# Editing a nanobody against a PilZ domain

The target was a PilZ domain-containing protein from Alphaproteobacteria.

Target sequence: MIWNYVREQKPRATNRRRYRRHTVAQMRAEIDQTKARIQDISEASVRVIGAPSWLVPGQGIAMRLIFPTPKKEIRIPIYGQVLRRSEIGLIVIYSRPLDHWSISFKTLIDAGHNLVSA

Starting nanobody, numbered sequentially along the chain: QVQLVESGGGLVQAGGSLRLSCAASGFTDPVWRMEWYRQAPGKEREGVATIFPNGHGTRYADSVKGRFTISRDNAKNTVYLQMNSLKPEDTAVYYCNVLTVSRDGVEVDYWGQGTQVTVSA

Structure prediction before any mutation:
């Protein structure tokens, strides 16, 4: 709350200036009809292993993020642009799919980490 | 050194138009995603429009589709929001947001100071 009221004070060297990357076991992406593994993800980008080979930097892409949770998989449609393709994966920068994405994203990441005995 | 400067806000009658600008300067890393947000009094900030490099992936909030257009001028390193058919409910402070990504993959976002748009009946 308080920090949100000073958000117009960016750019600054704070944690809010850098997005954390998270690794969640069994997190997947659906691109077209291809199911691929998510290696890691932040609030602004996702790294995908096994994405279709025709995707190249600069290309627009629609896909679903599939968050594993204890109750069910949560599927979030996103739209973005391919930043890079390398041997370590396809990196996509995406637009925020929901209002309050920071809160929703943290909730979904935390739920994925709570998959005990999975 | 890094600066995001919004301009183009003001007072306009309903049905009118405004063009907002956000000039980005001082960045050493590539500017990738640029967005416009708005915040009306007593309301939470909401996303308005998004643009990626090369014009791919423009996205709009449902409330502004068909009326607002986001665009980017590569020569001026500037993003624009053309706002047509303005309504009183468009009254808000409009903010520019820019995401940079370094060669090392470090992601940083930056916010402008905002520009006031007021639409009178």

Every structure and binding outcome here was computed, not measured.

## CDR3 and the target's arginines

Mutant p.Ser102Thr; predicted target binding fell sharply against the starting design, our first baseline. In the binder's CDR3, Ser102 had made a backbone hydrogen bond to target Arg84. With threonine, the complex could not be modelled reliably. Its extra methyl group may have strained the loop, but the contacts did not reveal a cause.

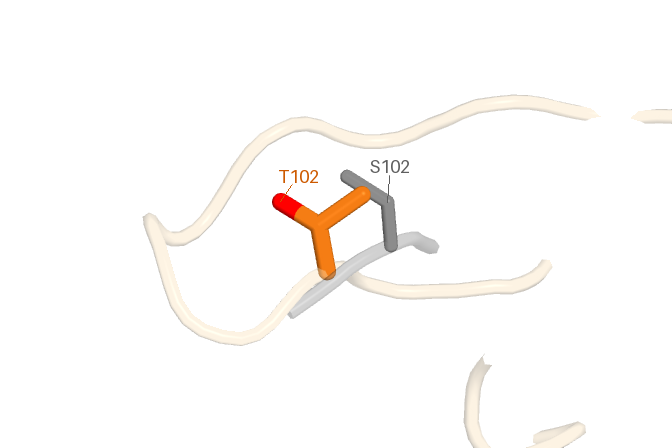
The p.Ser102Thr edit, with no target residue near enough to draw; close-ups show old side chains in gray, new ones in orange and target residues in blue. Only one of the repeated predictions is pictured each time, with dashes for its possible hydrogen bonds; the text goes by what most predictions agree on, which may be fewer bonds.

It seemed that p.Asp109Glu left predicted affinity higher, and it became the baseline. CDR3 Asp109 had paired backbones with target Arg17, packed against and hydrogen-bonded to Tyr19, and formed a salt bridge with Arg96. Glutamate kept all of this and added a salt bridge to Arg17. One more methylene probably let the same charge reach both arginines.

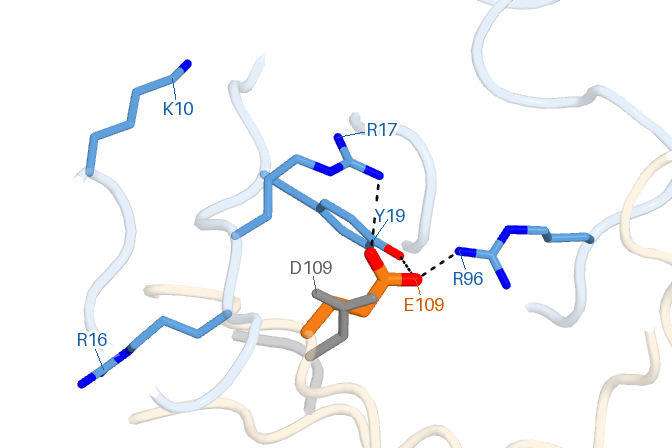
The p.Asp109Glu edit with target Arg16, Arg17, Tyr19 and Arg96.

The mutant combining p.Asn97Pro and p.Tyr110Asn, both in CDR3, was predicted to associate less readily than the baseline. Asn97 had only grazed target Arg96, and proline made no lasting contact. Position 110 traded packing against target Arg16 for a hydrogen bond to it. Either the lost ring or proline's backbone constraint could have been responsible.

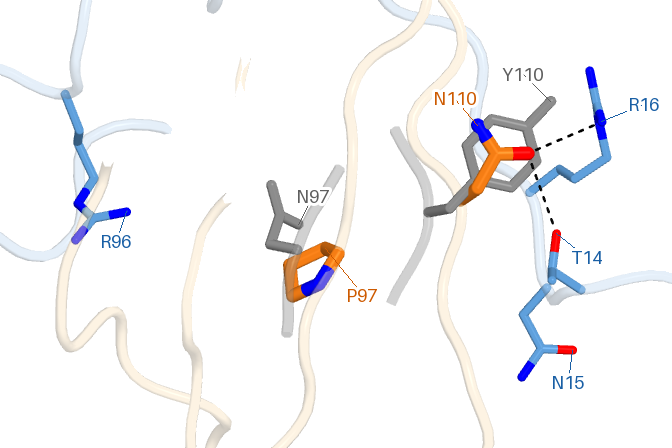
The p.Asn97Pro and p.Tyr110Asn edits with target Asn15, Arg16 and Arg96.

The p.Val106Tyr mutant was expected to be less able to bind the target. Both valine and tyrosine at this CDR3 position packed against target Arg18, so the larger ring found no new partner, and the contacts left the decline unexplained.

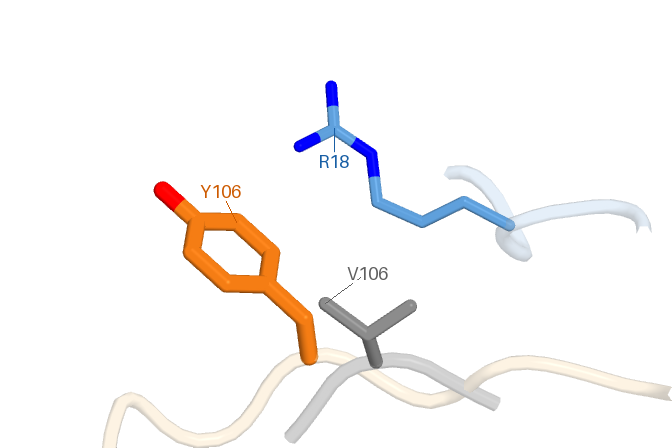
The p.Val106Tyr edit with target Arg18.

Mutant p.Val106Gln with p.Glu109Tyr; computed binding was greatly diminished. No dependable binding position emerged. The CDR3 edits replaced the valine resting on target Arg18 and the glutamate bridging Arg17 and Arg96. Removing an acid from between two arginines was a plausible cause, though neither edit was tested alone.

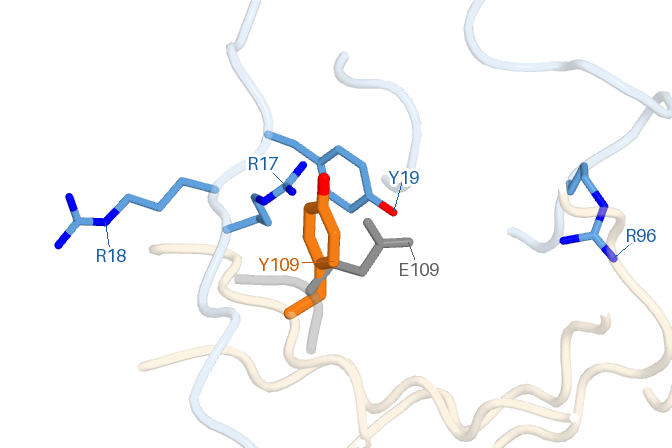
The p.Glu109Tyr edit with target Arg17, Arg18, Tyr19 and Arg96.

With p.Glu107Tyr, predicted affinity appeared far lower, and the model could not place the binder with confidence. CDR3 Glu107 had paired backbones with target Tyr19, packed against it, formed a salt bridge with Arg21 and hydrogen-bonded to Ser42 and Ser45. A bulky, neutral ring was presumably a poor substitute for a carboxylate with so many polar partners.

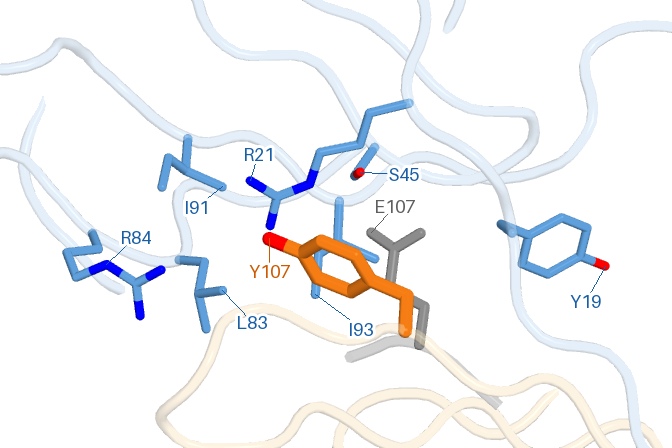
The p.Glu107Tyr edit with target Tyr19, Arg21, Ser45 and Ile93.

## The framework and the Leu83 contact

The p.Gly47Phe mutant was modelled to associate about as readily as the baseline, which stayed in place. Framework position 47 scarcely reached target Asp99 with either residue, so the ring had little to work with. Elsewhere, binder Val101 lost its packing against target Leu83, at no evident net cost.

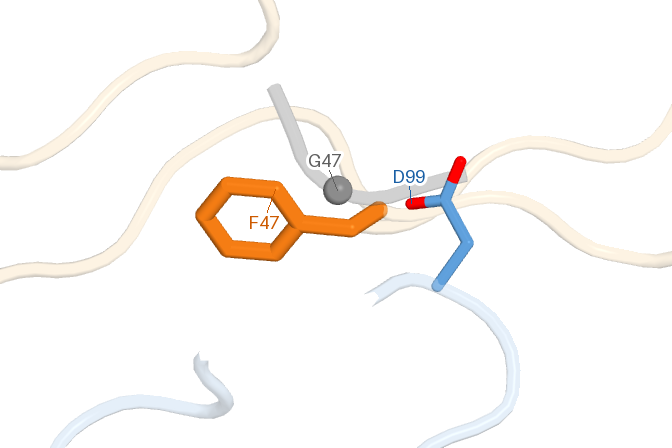
The p.Gly47Phe edit with target Asp99.

The p.Val101Leu edit was predicted to leave the binder about as able to bind, and was not kept. Both hydrophobic side chains at this CDR3 position rested on target Leu83, suggesting some tolerance for size. New packing between binder Trp32 and target Ile93 brought no clear benefit.

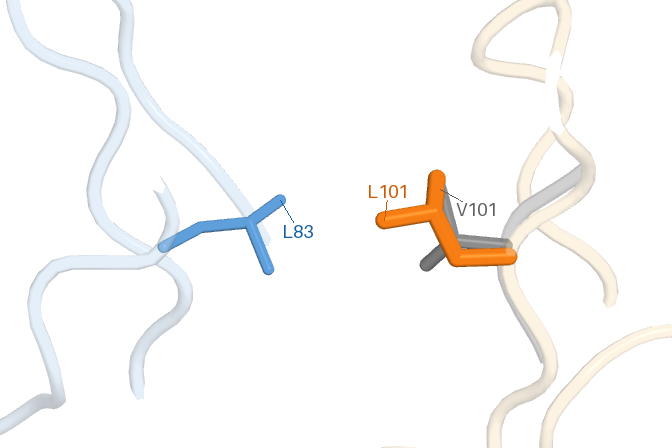
The p.Val101Leu edit with target Leu83, the old binder overlaid on the new pose.

## CDR3 along the Arg16 to Arg21 stretch

Mutant p.Val106Tyr with p.Val108Asp; predicted binding was enhanced, and both edits entered the baseline. Tyr106 packed against target Arg18, as valine had. Its CDR3 neighbor Val108 had merely rested on target Arg16, whereas Asp108 packed against and formed salt bridges with both Arg16 and Arg18.

Because p.Val106Tyr alone had fared worse, the gain pointed to Asp108 and its complementary charge, at least alongside Tyr106. It came despite the binder losing Arg33's hydrogen bond to target Tyr19 and Val101's packing on target Leu83.

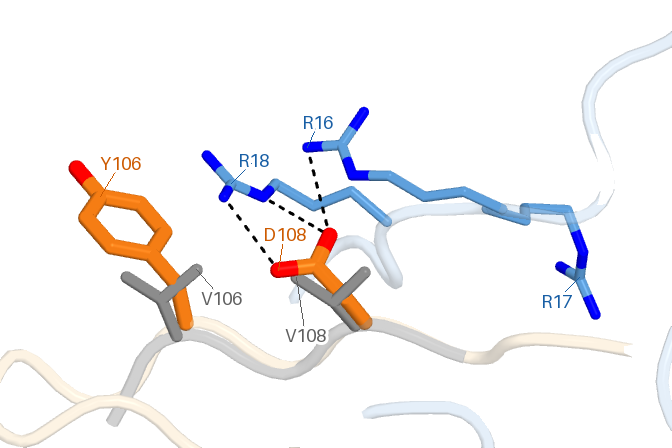
The p.Val106Tyr and p.Val108Asp edits with target Arg16, Arg17 and Arg18.

Retried on this baseline, p.Glu107Tyr seemed to leave computed affinity lower. Tyrosine kept the backbone pairing with target Tyr19 and packed against Tyr19, Arg21, Ser45 and Ile93, but gave up the Arg21 salt bridge and the hydrogen bonds to Ser42 and Ser45. Binder Trp32 gained a hydrogen bond to target Gln81, and binder Val101 returned to target Leu83. These additions apparently could not replace the polar network.

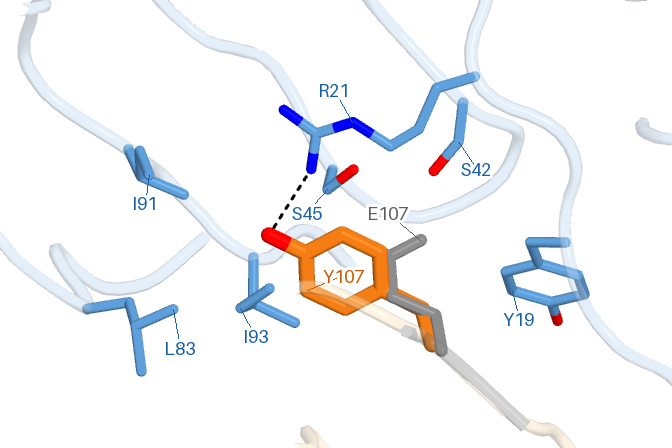
The p.Glu107Tyr edit with target Tyr19, Arg21, Ser42, Ser45 and Ile93.

The p.Leu99Glu mutant was predicted to associate far less readily than the baseline. CDR3 Leu99 had packed against target Tyr19 and Ala44, and glutamate yielded no trustworthy complex. Even on this arginine-rich target, an acid probably paid a steep price for shedding water at a nonpolar spot.

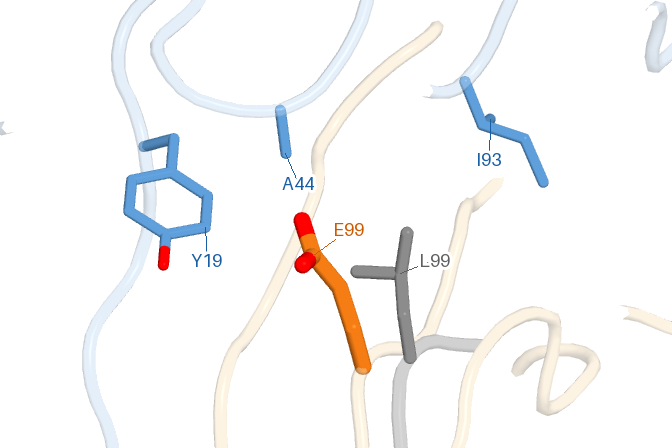
The p.Leu99Glu edit with target Tyr19, Ala44 and Ile93.

## CDR2 near Ser95, and the CDR3 loop

The p.Phe52Tyr mutant was expected to be far better able to bind, and became the baseline. In CDR2, Phe52 had packed against target Gly80, Gln81, Ile93 and Tyr94. Tyrosine instead lay against Ser95 and hydrogen-bonded to the backbone of Arg96, presumably through its new hydroxyl.

The binder also shifted. Its Trp32 left target Leu83 to pack against Tyr94 and hydrogen-bond to that residue's backbone. Its Arg33 exchanged a bond to the same backbone for one to target Tyr19, and its Tyr37 stopped packing on target Arg96. The benefit may have come from this whole rearrangement.

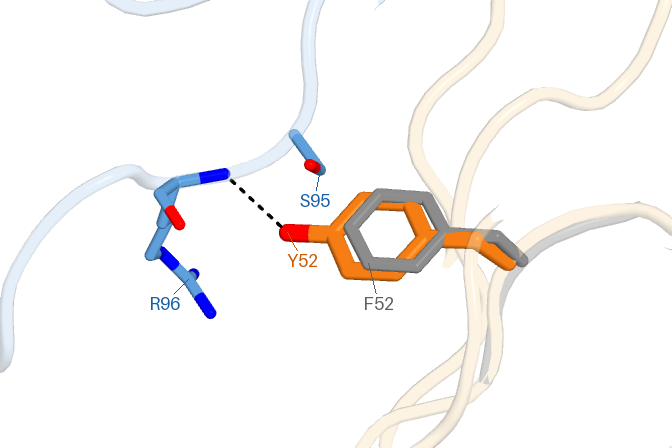
The p.Phe52Tyr edit with target Ser95 and Arg96, the old binder overlaid on the new pose.

Mutant p.Asp104Trp with p.Glu109Asp; modelled binding dropped steeply. Trp104 in CDR3 kept the backbone hydrogen bond to target Arg47 but replaced a salt bridge to Arg84 with packing. The shorter Asp109 kept its backbone pairing with target Arg17 and packing on Tyr19, but lost the Arg17 salt bridge. Both broken charge pairs may have contributed.

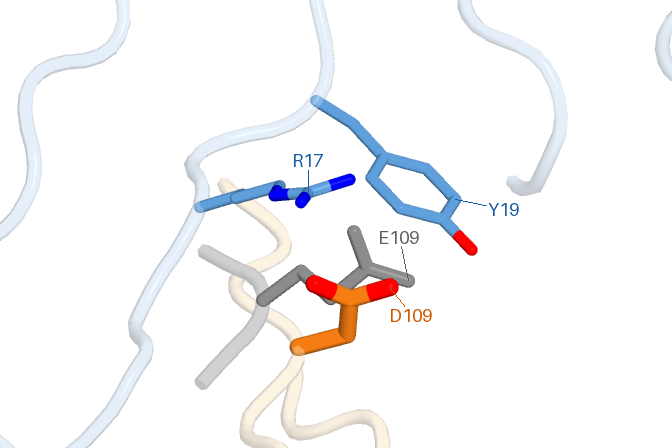
The p.Glu109Asp edit with target Arg17 and Tyr19.

It appeared that p.Leu99Gly left predicted affinity far lower. Leucine's packing on target Tyr19 vanished, and glycine made no stable contact. Hydrogen bonds from binder Trp32 to the target's Tyr94 backbone and from binder Tyr37 to target Arg96 went too. Together with the glutamate result, this suggested that position 99 supplied hydrophobic bulk that also supported nearby contacts.

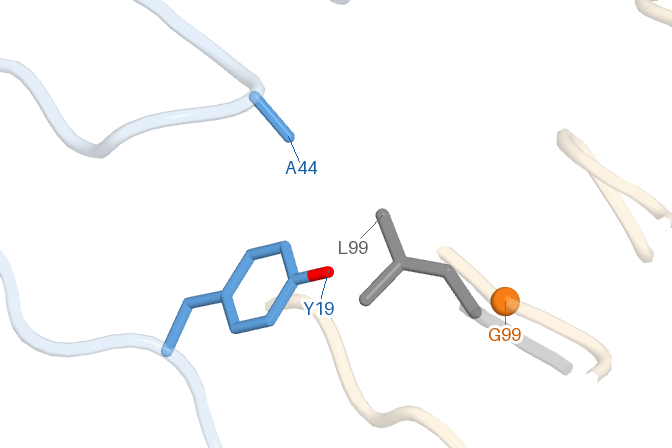
The p.Leu99Gly edit with target Tyr19 and Ala44.

The p.Tyr52Ile mutant was computed to associate much less readily than the baseline. Isoleucine held no persistent target contact, losing both Ser95 and the Arg96 backbone bond, probably because it was shorter and lacked a hydroxyl. The binder also lost Trp32's bond to target Tyr94, Arg33's packing on target Arg96 and His56's on target Gly80. A regained salt bridge from binder Glu109 to target Arg96 did not compensate.

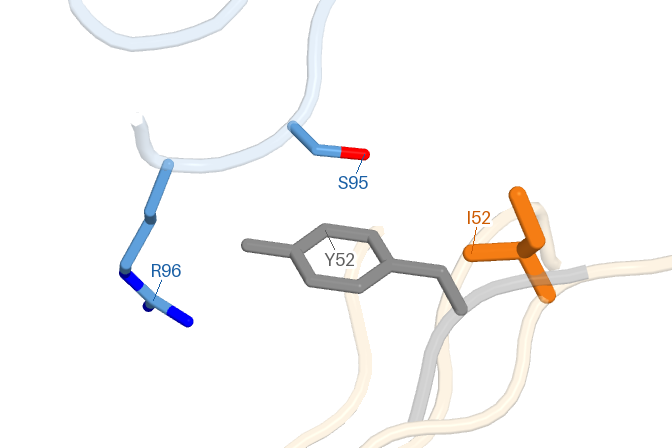
The p.Tyr52Ile edit with target Ser95 and Arg96.

The p.Asp104Tyr edit was predicted to leave the binder less able to bind. The backbone hydrogen bond to target Arg47 survived, while the salt bridge to Arg84 disappeared. As a single edit, this gave cleaner evidence than the tryptophan double mutant that the charge at 104 mattered.

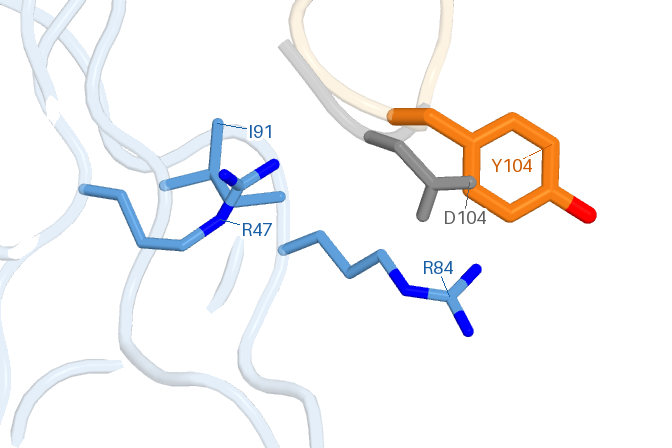
The p.Asp104Tyr edit with target Arg47, Arg84 and Ile91.

Mutant p.Gly105Arg; predicted binding was diminished. The backbone of CDR3 Gly105 had hydrogen-bonded to target Arg21 and Ser45. Arginine lost those bonds and packed against target Arg18, bringing like charges together. Binder Asp104 also lost target Arg47 and Arg84, and binder Glu107 lost its bond to the target's Ser45 backbone. Repulsion, the loss of glycine's flexibility, or both may have disturbed the loop.

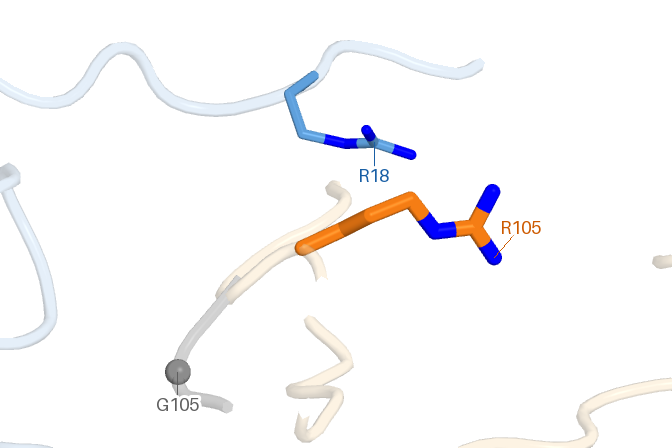
The p.Gly105Arg edit with target Arg18, the old binder overlaid on the new pose.

With p.Tyr52Leu, expected affinity seemed lower. Leucine packed against target Tyr79, Gly80 and Ser95 but made no bond to the Arg96 backbone, and the binder shifted. Its Trp32 moved from target Tyr94 back to Leu83, and its His56 left target Gly80, while its Glu35 and Pro53 gained packing on target Arg96 and Gln81, respectively. Leucine's retained contact might explain why it suffered less than isoleucine.

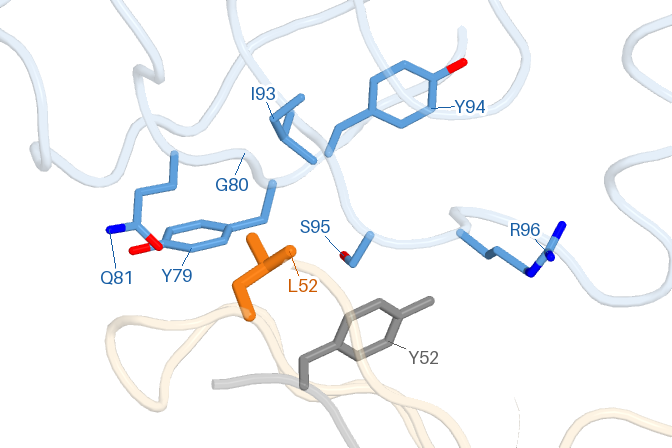
The p.Tyr52Leu edit with target Tyr79, Gly80, Ser95 and Arg96.

## The whole interface

The best design carried p.Phe52Tyr, p.Val106Tyr, p.Val108Asp and p.Asp109Glu. It was predicted to bind far better than the starting nanobody, with a confidently modelled interface.

Final sequence: QVQLVESGGGLVQAGGSLRLSCAASGFTDPVWRMEWYRQAPGKEREGVATIYPNGHGTRYADSVKGRFTISRDNAKNTVYLQMNSLKPEDTAVYYCNVLTVSRDGYEDEYWGQGTQVTVSA

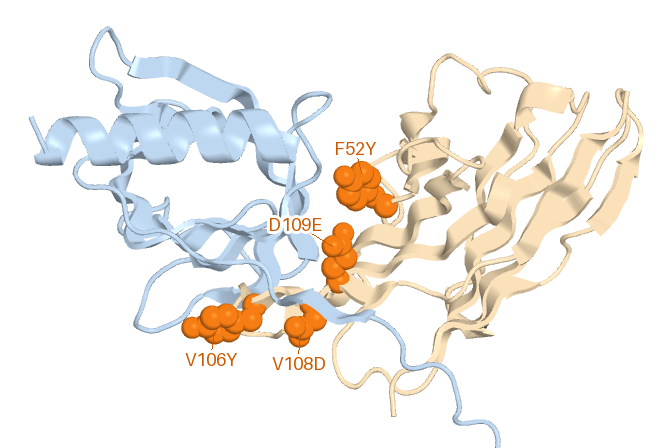
The final complex, with the target in pale blue, the binder in pale orange and side chains that differ from the start as orange spheres.

The predictions favored an acidic CDR3 matched to the target's arginines: Asp104 for Arg84, Glu107 for Arg21 and the nearby serines, Asp108 for Arg16 and Arg18, and Glu109, with its longer reach, for Arg17. Backbone pairing from binder positions 107 and 109 held this loop along the target's strand.

In CDR2, they favored tyrosine at 52, which reached the target's Arg96 backbone, over phenylalanine, leucine or isoleucine. Binder position 99 did best with hydrophobic leucine against target Tyr19, position 105 with glycine and position 102 with serine. Binder positions 47 and 101 tolerated the larger residues tried, and Tyr106 showed no benefit by itself.

The predictions argued against swapping salt-bridging acids for aromatic rings, charging or emptying the nonpolar contact at binder position 99, and placing a bulky positive side chain at 105, beside the target's Arg18.